Mutational analysis of a nanobody designed against thioredoxin

The target is thioredoxin from Acroporidae: MLEFEGSEKEYEHILKSYPDKLLVIDFFAEWCGPCRHMKPCLRECDEKYPEIVIVKVDVDANEAVANKENIEVMPTFIFYKNGMKLGEFSGSSKEALMNKIQEFLNDK

The starting nanobody, numbered sequentially along its chain, is: QVQLQESGGGLVQAGGSLRLSCAASGSLASIDRVDWDRQAPGKQRELVATILDDGTTAYADSVKGRFTISRDNAKNTVYLQMNSLKPEDTAVYYCNAVKFLRGGGTYNYWGQGTQVTVSS

The two are predicted to dock like this:
């Protein structure tokens, strides 16, 4: 799993730099209990699905990026492929996250 | 065609430093991304650090603040500076040069790897 810290321009470049992968962007905060509870699930997904890249974004360290993505609830997971937003999911449901990953890995 | 050779691995005590090199025999000019990966015995390969063609970098949580990826275009080489090494950093380190293909595919060039061993 990668942790990103940088500008909006650098974030946009990251979104386009894994054209053969599903990007799972995890917007989190250190003070967010539900975010911490999702960490084992994220590690499991990272190991289970070699076709994904998980990129963690601390909203307190990346305010411009969090504002650009309109992050209001944490955790929020945003899914990208080749720079194109596929969807998003907010909340701490392991089943919902894994279902979204499987849905987007099968998306044409 | 690009061929990659990693070097700079070895045995080092915990708290020490190493600098890995990934030298290319062909031009890196057409390469869009370079990754450093590592694989410890019995573990899956782990993405450690990435550098993009505009200099953007990202790091695994486990190495953030200790490792620095960089590129020297004049020497056609990518580096991984590893500081404050821990026994859990013990692994074979691989560089992967990635070319983006039209249509969303990639072509990946891999080195043979260099062993890093961190003793307590």
């Amino acid at each position: 799993m990668l942790e990103f810290e940088g500008s909006e321009k650098e974030y946009e470049h990251i979104l386009k730099s894994y054209p053969d992968k599903l990007l799972v962007i995890d917007f989190f905060a250190e003070w967010c209990g539900p975010c911490r509870h999702m960490k084992p699930c994220l590690r499991e997904c990272d190991e289970k699905y070699p076709e994904i890249v998980i990129v963690k974004v601390d909203v307190d360290a990346n305010e411009a990026v969090a504002n650009k993505e309109n992050i209001e609830v944490m955790p929020t997971f945003i899914f990208y492929k080749n720079g194109m937003k596929l969807g998003e999911f907010s909340g701490s449901s392991k089943e919902a996250l894994m279902n979204k990953i499987q849905e987007f890995l099968n998306d044409k | 065609q690009v061929q990659l050779q990693e070097s700079g691995g070895g045995l080092v005590q915990a708290g020490g430093s190493l600098r890995l090199s990934c030298a290319a025999s062909g031009s890196l000019a057409s390469i869009d991304r370079v990754d450093w990966d590592r694989q410890a015995p019995g573990k899956q390969r782990e993405l450690v650090a990435t550098i993009l063609d505009d200099g953007t970098t990202a790091y695994a949580d486990s190495v953030k603040g200790r490792f620095t990826i960089s590129r020297d275009n004049a020497k056609n080489t990518v580096y991984l500076q590893m500081n404050s090494l821990k026994p859990e950093d013990t692994a074979v380190y691989y560089c992967n040069a990635v070319k983006f293909l039209r249509g969303g595919g990639t072509y990946n060039y891999w080195g043979q790897g260099t062993q890093v061993t961190v003793s307590s």

Every structure and effect reported here is a computed prediction, not a measurement.

(1) The mutation p.Ser30Gly is predicted to leave the binder about as potent at binding the target as the starting design. Neither serine nor glycine at this CDR1 position keeps up any contact with thioredoxin, so removing the hydroxyl group takes nothing from the interface. The mutation is not retained.

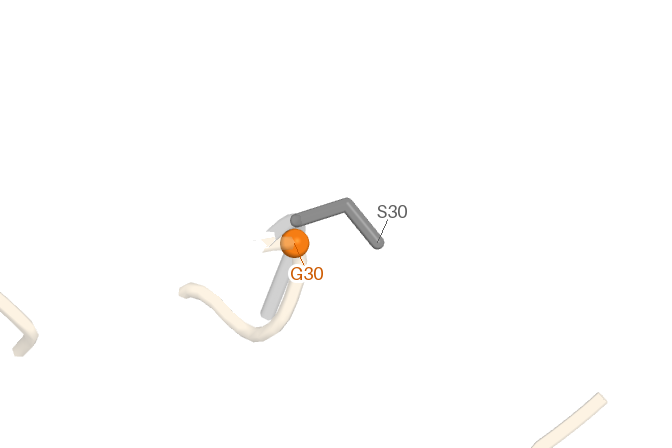
The site of p.Ser30Gly, with the old side chain in gray and the new in orange; target residues, blue in close-ups, are too distant to appear here. In every panel, a dashed line is a polar contact in that particular model; a bond that most other predictions lack is treated as absent in the text.

(2) On the modelled evidence, p.Gly104Pro is a loss for binding. Both residues at this CDR3 position only graze target Pro19, Asp20 and Asn82, but elsewhere binder Asp54 loses its hydrogen bond to target His13. Proline restricts the backbone and may shift how the binder sits, although the local contacts do not show how. The starting design stands.

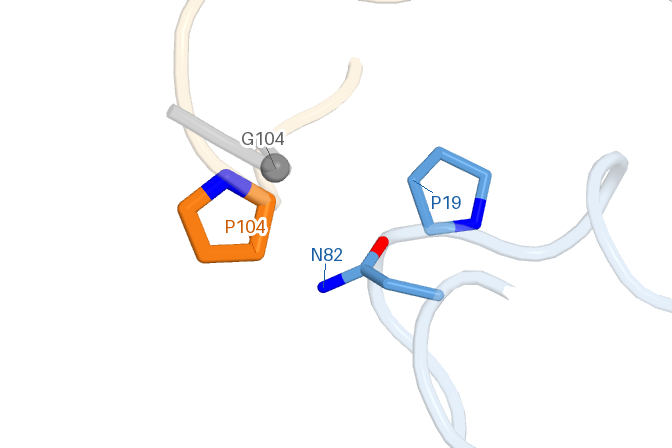
The mutation p.Gly104Pro beside target Pro19 and Asn82.

(3) Assuming the binder acquires p.Thr50Trp and p.Thr106Asn, the complex is expected to be far less stable. Thr50 in CDR2 originally hydrogen-bonds to target Tyr18, while Thr106 in CDR3 lies against target Pro19 and Asp20 and hydrogen-bonds to the latter. The variant cannot be placed reliably on the target. A bulky indole may not fit where the small threonine sits, but the two effects cannot be separated, and both mutations are dropped.

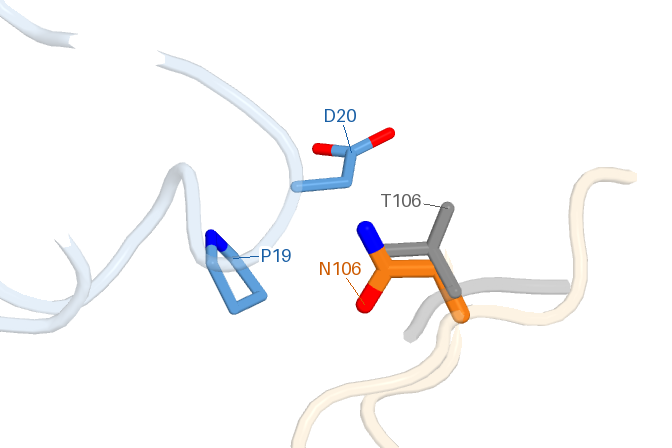
The mutation p.Thr106Asn with target Pro19 and Asp20, the variant superimposed on the earlier design's pose.

(4) Here p.Leu52Tyr and p.Phe100Thr are examined. Predicted binding is greatly diminished by them. In the starting design, Leu52 of CDR2 rests on the target helix at His13, Ile14 and Ser17, and Phe100 of CDR3 covers target Ser17 and Pro19. No dependable arrangement emerges for the variant. Crowding at the helix, loss of the aromatic surface in CDR3, or both could be responsible. Neither mutation is kept.

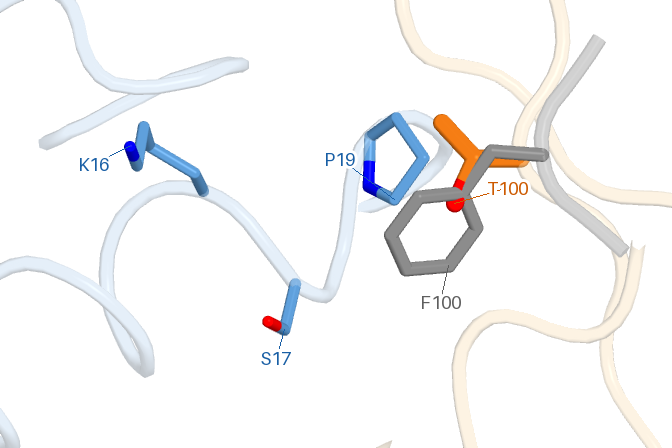
The mutation p.Phe100Thr with target Lys16, Ser17 and Pro19, overlaid on the earlier design's pose.

(5) Introducing p.Ser30Gly and p.Asp53Ser yields no appreciable shift in predicted binding. Binder position 30 again stays clear of the target. In CDR2, Asp53 hydrogen-bonds to target His13, whereas the shorter serine hardly reaches it, which suggests that this bond is dispensable. The starting design remains the best design so far.

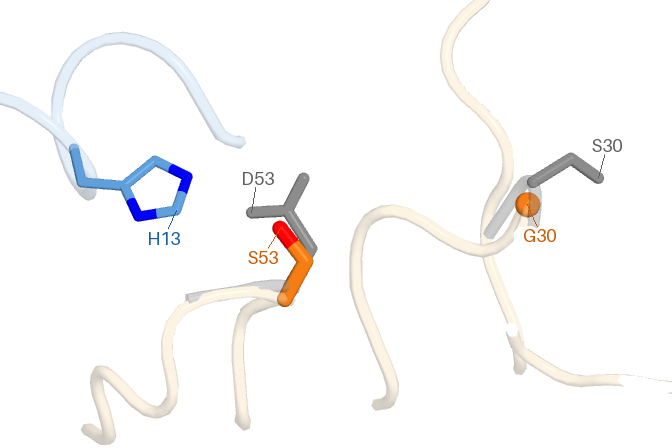
The mutations p.Asp53Ser and p.Ser30Gly, with target His13.

(6) The mutation p.Gly104Asn is expected to leave the binder about equally potent. Where glycine only skims the target, asparagine settles against target Pro19 and Asn82, hydrogen-bonds to Asn82 and forms a main-chain hydrogen bond with Asp20. The added contacts bring no evident benefit, perhaps because polar groups must give up bonds to water in order to make them. The mutation is set aside.

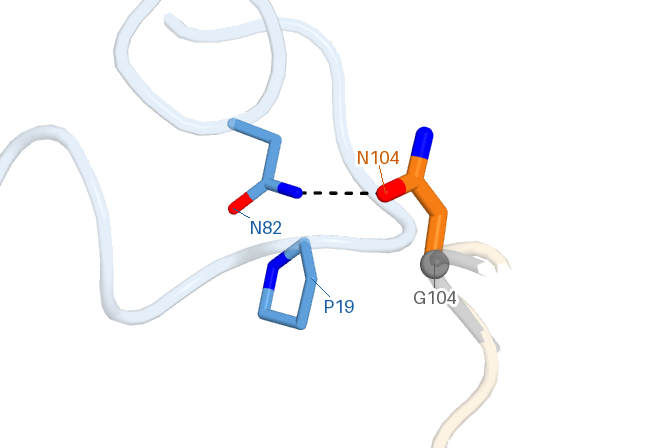
The mutation p.Gly104Asn beside target Pro19 and Asn82.

(7) As modelled, p.Leu52Ser is a large loss for binding. Leucine's contacts with target His13, Ile14 and Ser17 give way to a complex whose geometry is uncertain. Because this mutation is made alone, it shows that binder position 52 matters in its own right. A small, polar serine probably cannot replace the nonpolar surface that leucine lays against the helix, and Leu52 stays.

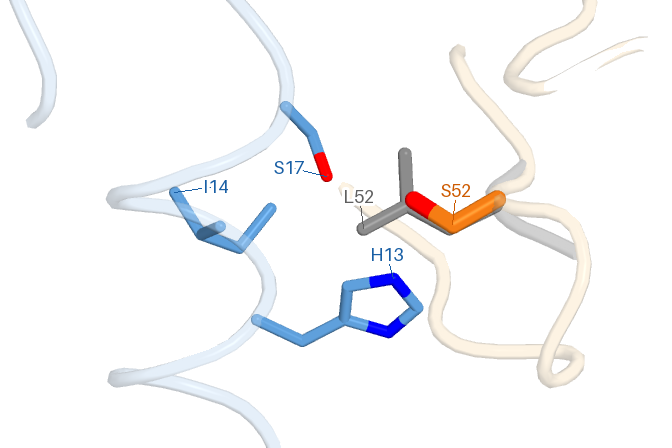
The mutation p.Leu52Ser with target His13, Ile14 and Ser17, overlaid on the earlier design's pose.

(8) If the binder acquires p.Arg102Gly, the complex is predicted to be more stable. Neither residue at this CDR3 position has a persistent contact with the target, so contacts do not explain the gain. Removing a positive charge or freeing the loop backbone might contribute. This becomes the best design so far, and Gly102 is carried forward.

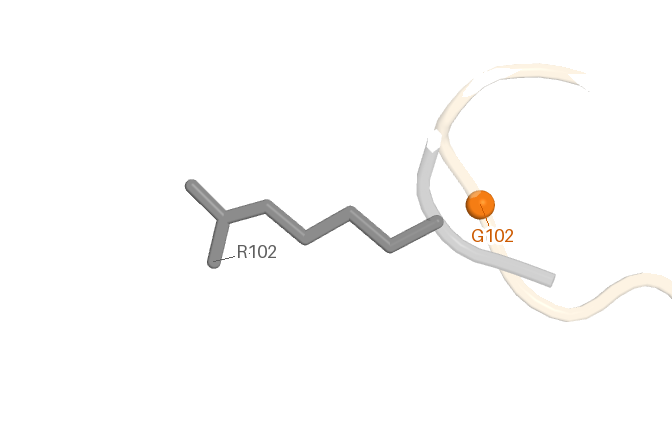
The site of p.Arg102Gly, with no target residue near enough to be drawn.

(9) This design examines p.Leu52Ile with p.Phe100Gly. Computed binding is sharply diminished. Binder Leu52 and Phe100 together cover target His13, Ile14, Ser17 and Pro19, and without them no trustworthy placement is found. Isoleucine is as hydrophobic as leucine but branches nearer the backbone, while glycine removes the aromatic ring entirely. Either could spoil the fit, and both are discarded.

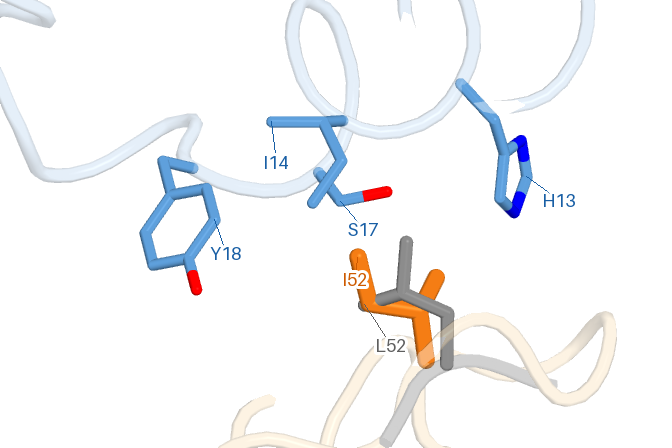
The mutation p.Leu52Ile with target His13, Ile14, Ser17 and Tyr18.

(10) Introducing p.Leu52His produces a steep decline in predicted binding. Histidine keeps leucine's contacts with target His13, Ile14 and Ser17, reaches Tyr18 and adds a hydrogen bond to Ser17, so the contacts alone do not account for the result. Together with design 7, it suggests that this patch prefers an aliphatic side chain, and that burying a polar ring costs more than the new bond returns. Leucine is retained.

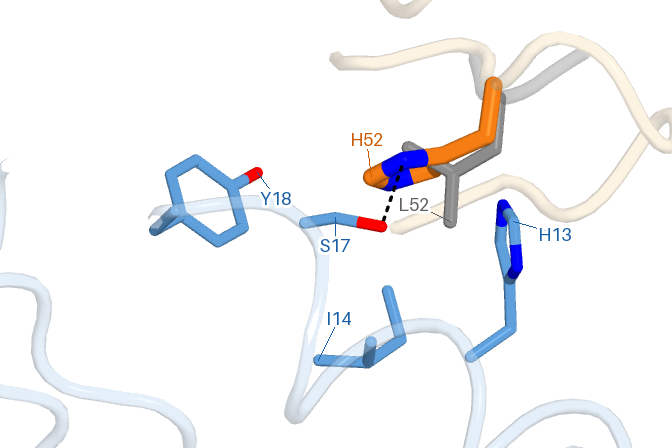
The mutation p.Leu52His with target His13, Ile14, Ser17 and Tyr18.

(11) The mutations p.Phe100Ser and p.Thr106Asn are predicted to render the binder far less potent than the best design so far. Serine gives up phenylalanine's contact with target Ser17 and scarcely meets Pro19, and binder Asp61 loses its salt bridge to target Lys56. Asparagine still lies against target Pro19 and Asp20, and makes a hydrogen bond to Asp20 that Thr106 lacks in this background. Loss of the ring seems the likelier cause, but no design tests it alone. The pair is rejected.

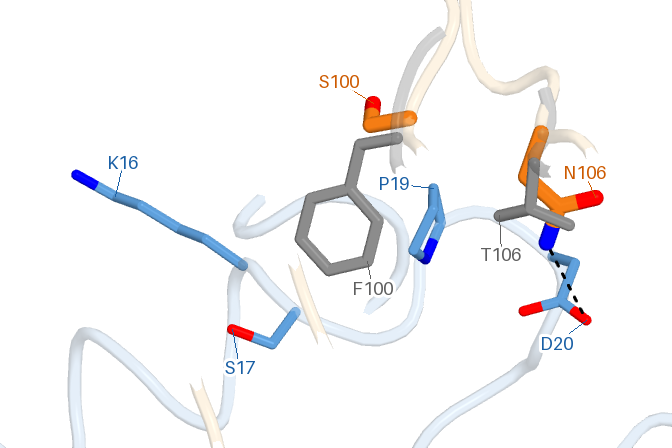
The mutations p.Thr106Asn and p.Phe100Ser with target Lys16, Ser17, Pro19 and Asp20.

(12) Judging by the prediction, p.Val34Met is of little consequence for binding. This CDR1 residue makes no lasting contact with the target as either valine or methionine. The longer nonpolar side chain appears to be tolerated, but it is not adopted.

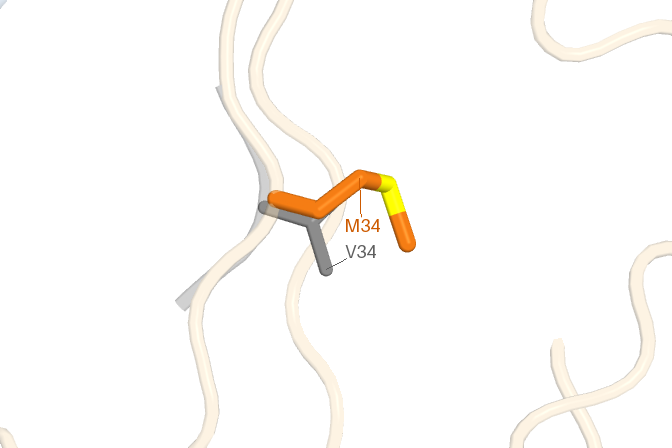
The site of p.Val34Met, with no target residue close enough to show.

(13) Assuming the binder, now carrying Gly102, acquires p.Gly104Pro, the modelled complex is about as stable as before. Glycine brushes target Pro19, Asp20 and Asn82, and proline only the first two. The contrast with design 2 suggests that context matters: a nearby glycine may let CDR3 accommodate the rigid ring. The best design so far is unchanged.

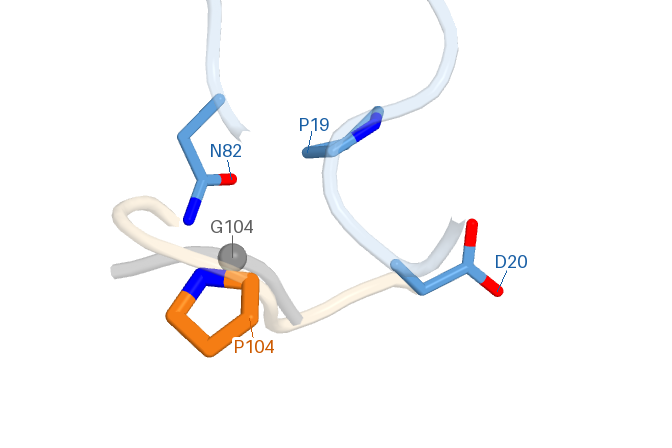
The mutation p.Gly104Pro beside target Pro19, Asp20 and Asn82.

(14) Here p.Asp35Pro and p.Tyr59Phe are examined. Predicted binding is severely diminished by them. Beforehand, Asp35 in CDR1 makes only marginal contact with target Tyr18, and Tyr59 in CDR2 forms a main-chain hydrogen bond with target Glu3. Afterwards, the binder's position is unresolved. Phenylalanine can make the same backbone bond, whereas proline lacks an amide hydrogen and might disturb the nanobody's fold, though this design cannot assign the cause. Neither mutation is carried forward.

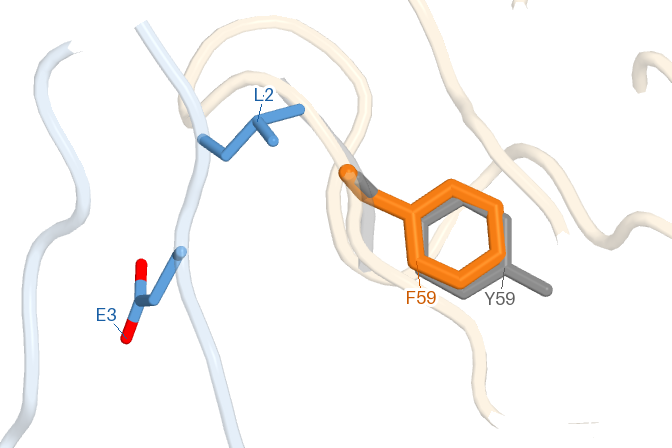
The mutation p.Tyr59Phe with target Leu2 and Glu3, overlaid on the earlier design's pose.

(15) Introducing p.Ala58Ile and p.Gly104Pro gives an improvement in predicted binding. Ala58 in CDR2 touches only target Leu2, whereas isoleucine spans Leu2, Glu3 and Phe4 on the target strand and Ile14 on the helix. Pro104 stays at the fringe, near target Pro19 and Asp20. Elsewhere, binder Thr50 now presses against target Tyr18, and binder Asp53 loses its hydrogen bond to target His13. Since proline alone is neutral in design 13, the gain probably comes from isoleucine filling a hydrophobic space between strand and helix. Both mutations pass into the best design so far.

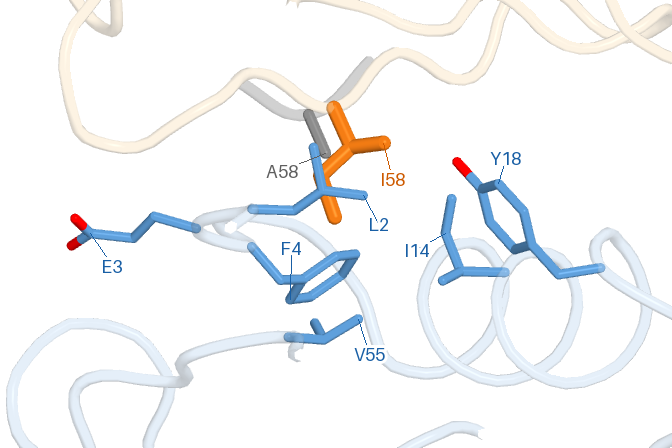
The mutation p.Ala58Ile with target Leu2, Glu3, Phe4, Ile14, Tyr18 and Val55.

(16) The mutation p.Thr56Val is computed to leave the binder's potency about the same. Valine resembles threonine in shape and keeps this CDR2 position against target Glu10 and Ile14, although binder Leu52 loses contact with target Ile14. The threonine hydroxyl therefore seems unnecessary, but its replacement offers no advantage and is not kept.

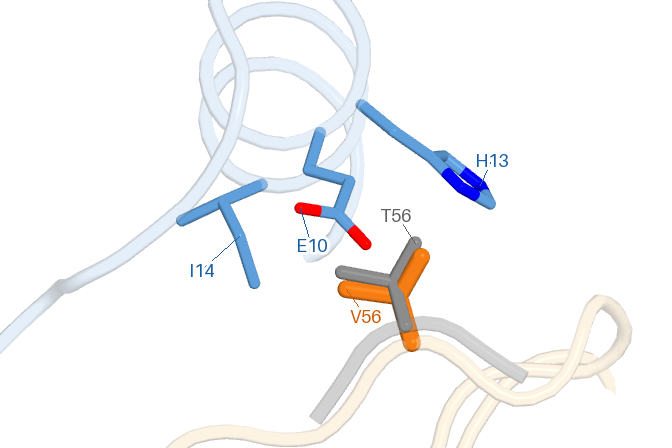
The mutation p.Thr56Val with target Glu10, His13 and Ile14.

(17) On the modelled evidence, p.Arg33Gln with p.Ile58Met is a heavy loss for binding. Arg33 in CDR1 hydrogen-bonds to the backbone of target Ser17 and lies along Tyr18, while binder Ile58 meets target Leu2, Glu3, Phe4 and Ile14. The variant has no reliable bound structure. Glutamine is shorter than arginine and uncharged, and methionine is more flexible than isoleucine, so either site may suffer. Both mutations are abandoned.

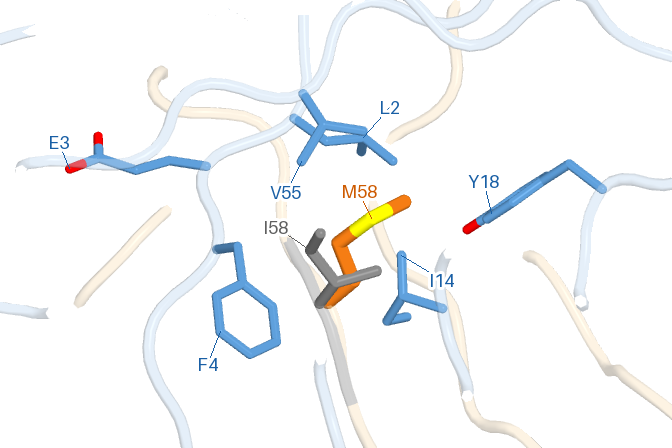
The mutation p.Ile58Met with target Leu2, Glu3, Phe4, Ile14, Tyr18 and Val55, overlaid on the earlier design's pose.

(18) If the binder acquires p.Tyr59Phe alone, the complex is expected to be about as stable as before. The main-chain hydrogen bond with target Glu3 persists, as it does not involve the tyrosine hydroxyl. This points to p.Asp35Pro as the likely problem in design 14, albeit in a different background. Tyrosine is kept.

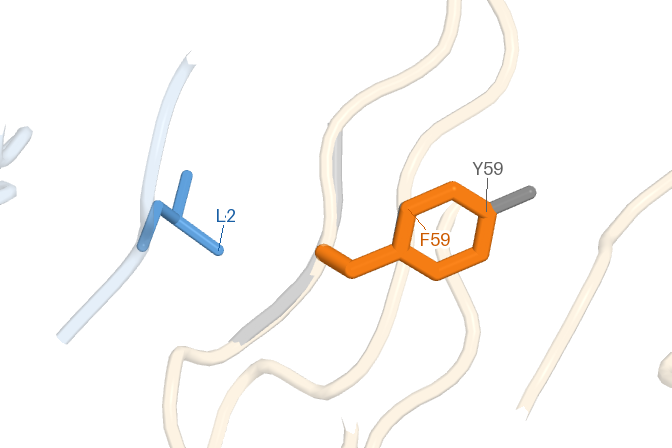
The mutation p.Tyr59Phe beside target Leu2.

The best design overall is design 15, which carries p.Ala58Ile, p.Arg102Gly and p.Gly104Pro. Its interface is modelled with confidence, and it is predicted to bind far better than the starting nanobody.

Its sequence is: QVQLQESGGGLVQAGGSLRLSCAASGSLASIDRVDWDRQAPGKQRELVATILDDGTTIYADSVKGRFTISRDNAKNTVYLQMNSLKPEDTAVYYCNAVKFLGGPGTYNYWGQGTQVTVSS

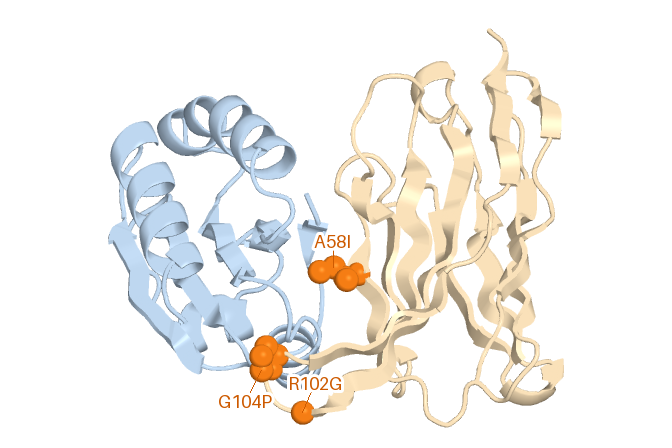
The whole final complex, with the target in pale blue, the binder in pale orange and the side chains that differ from the start as orange spheres.

The predictions favor a binder that covers the target's N-terminal strand and adjacent helix with aliphatic side chains: leucine at position 52, against target His13, Ile14 and Ser17, and isoleucine at 58, between target Leu2, Phe4 and Ile14. Along target Ser17 to Asp20, they favor keeping the binder's long Arg33, small hydrogen-bonding Thr50, aromatic Phe100 and compact Thr106, although these are changed only in paired mutations. Binder Asp61 and Lys64, never varied, supply salt bridges to target Lys56 and to Glu3 and Glu5, respectively, while position 59 bonds through its backbone and accepts either tyrosine or phenylalanine. In CDR3, glycine is preferred to arginine at 102, and proline at 104 is tolerated alongside that glycine. The predictions argue against polar residues at 52 and, less certainly, against small residues at 100, a bulky ring at 50 and proline at 35. Extra hydrogen bonds alone bring no predicted gain in these designs, and close nonpolar packing appears to count for more.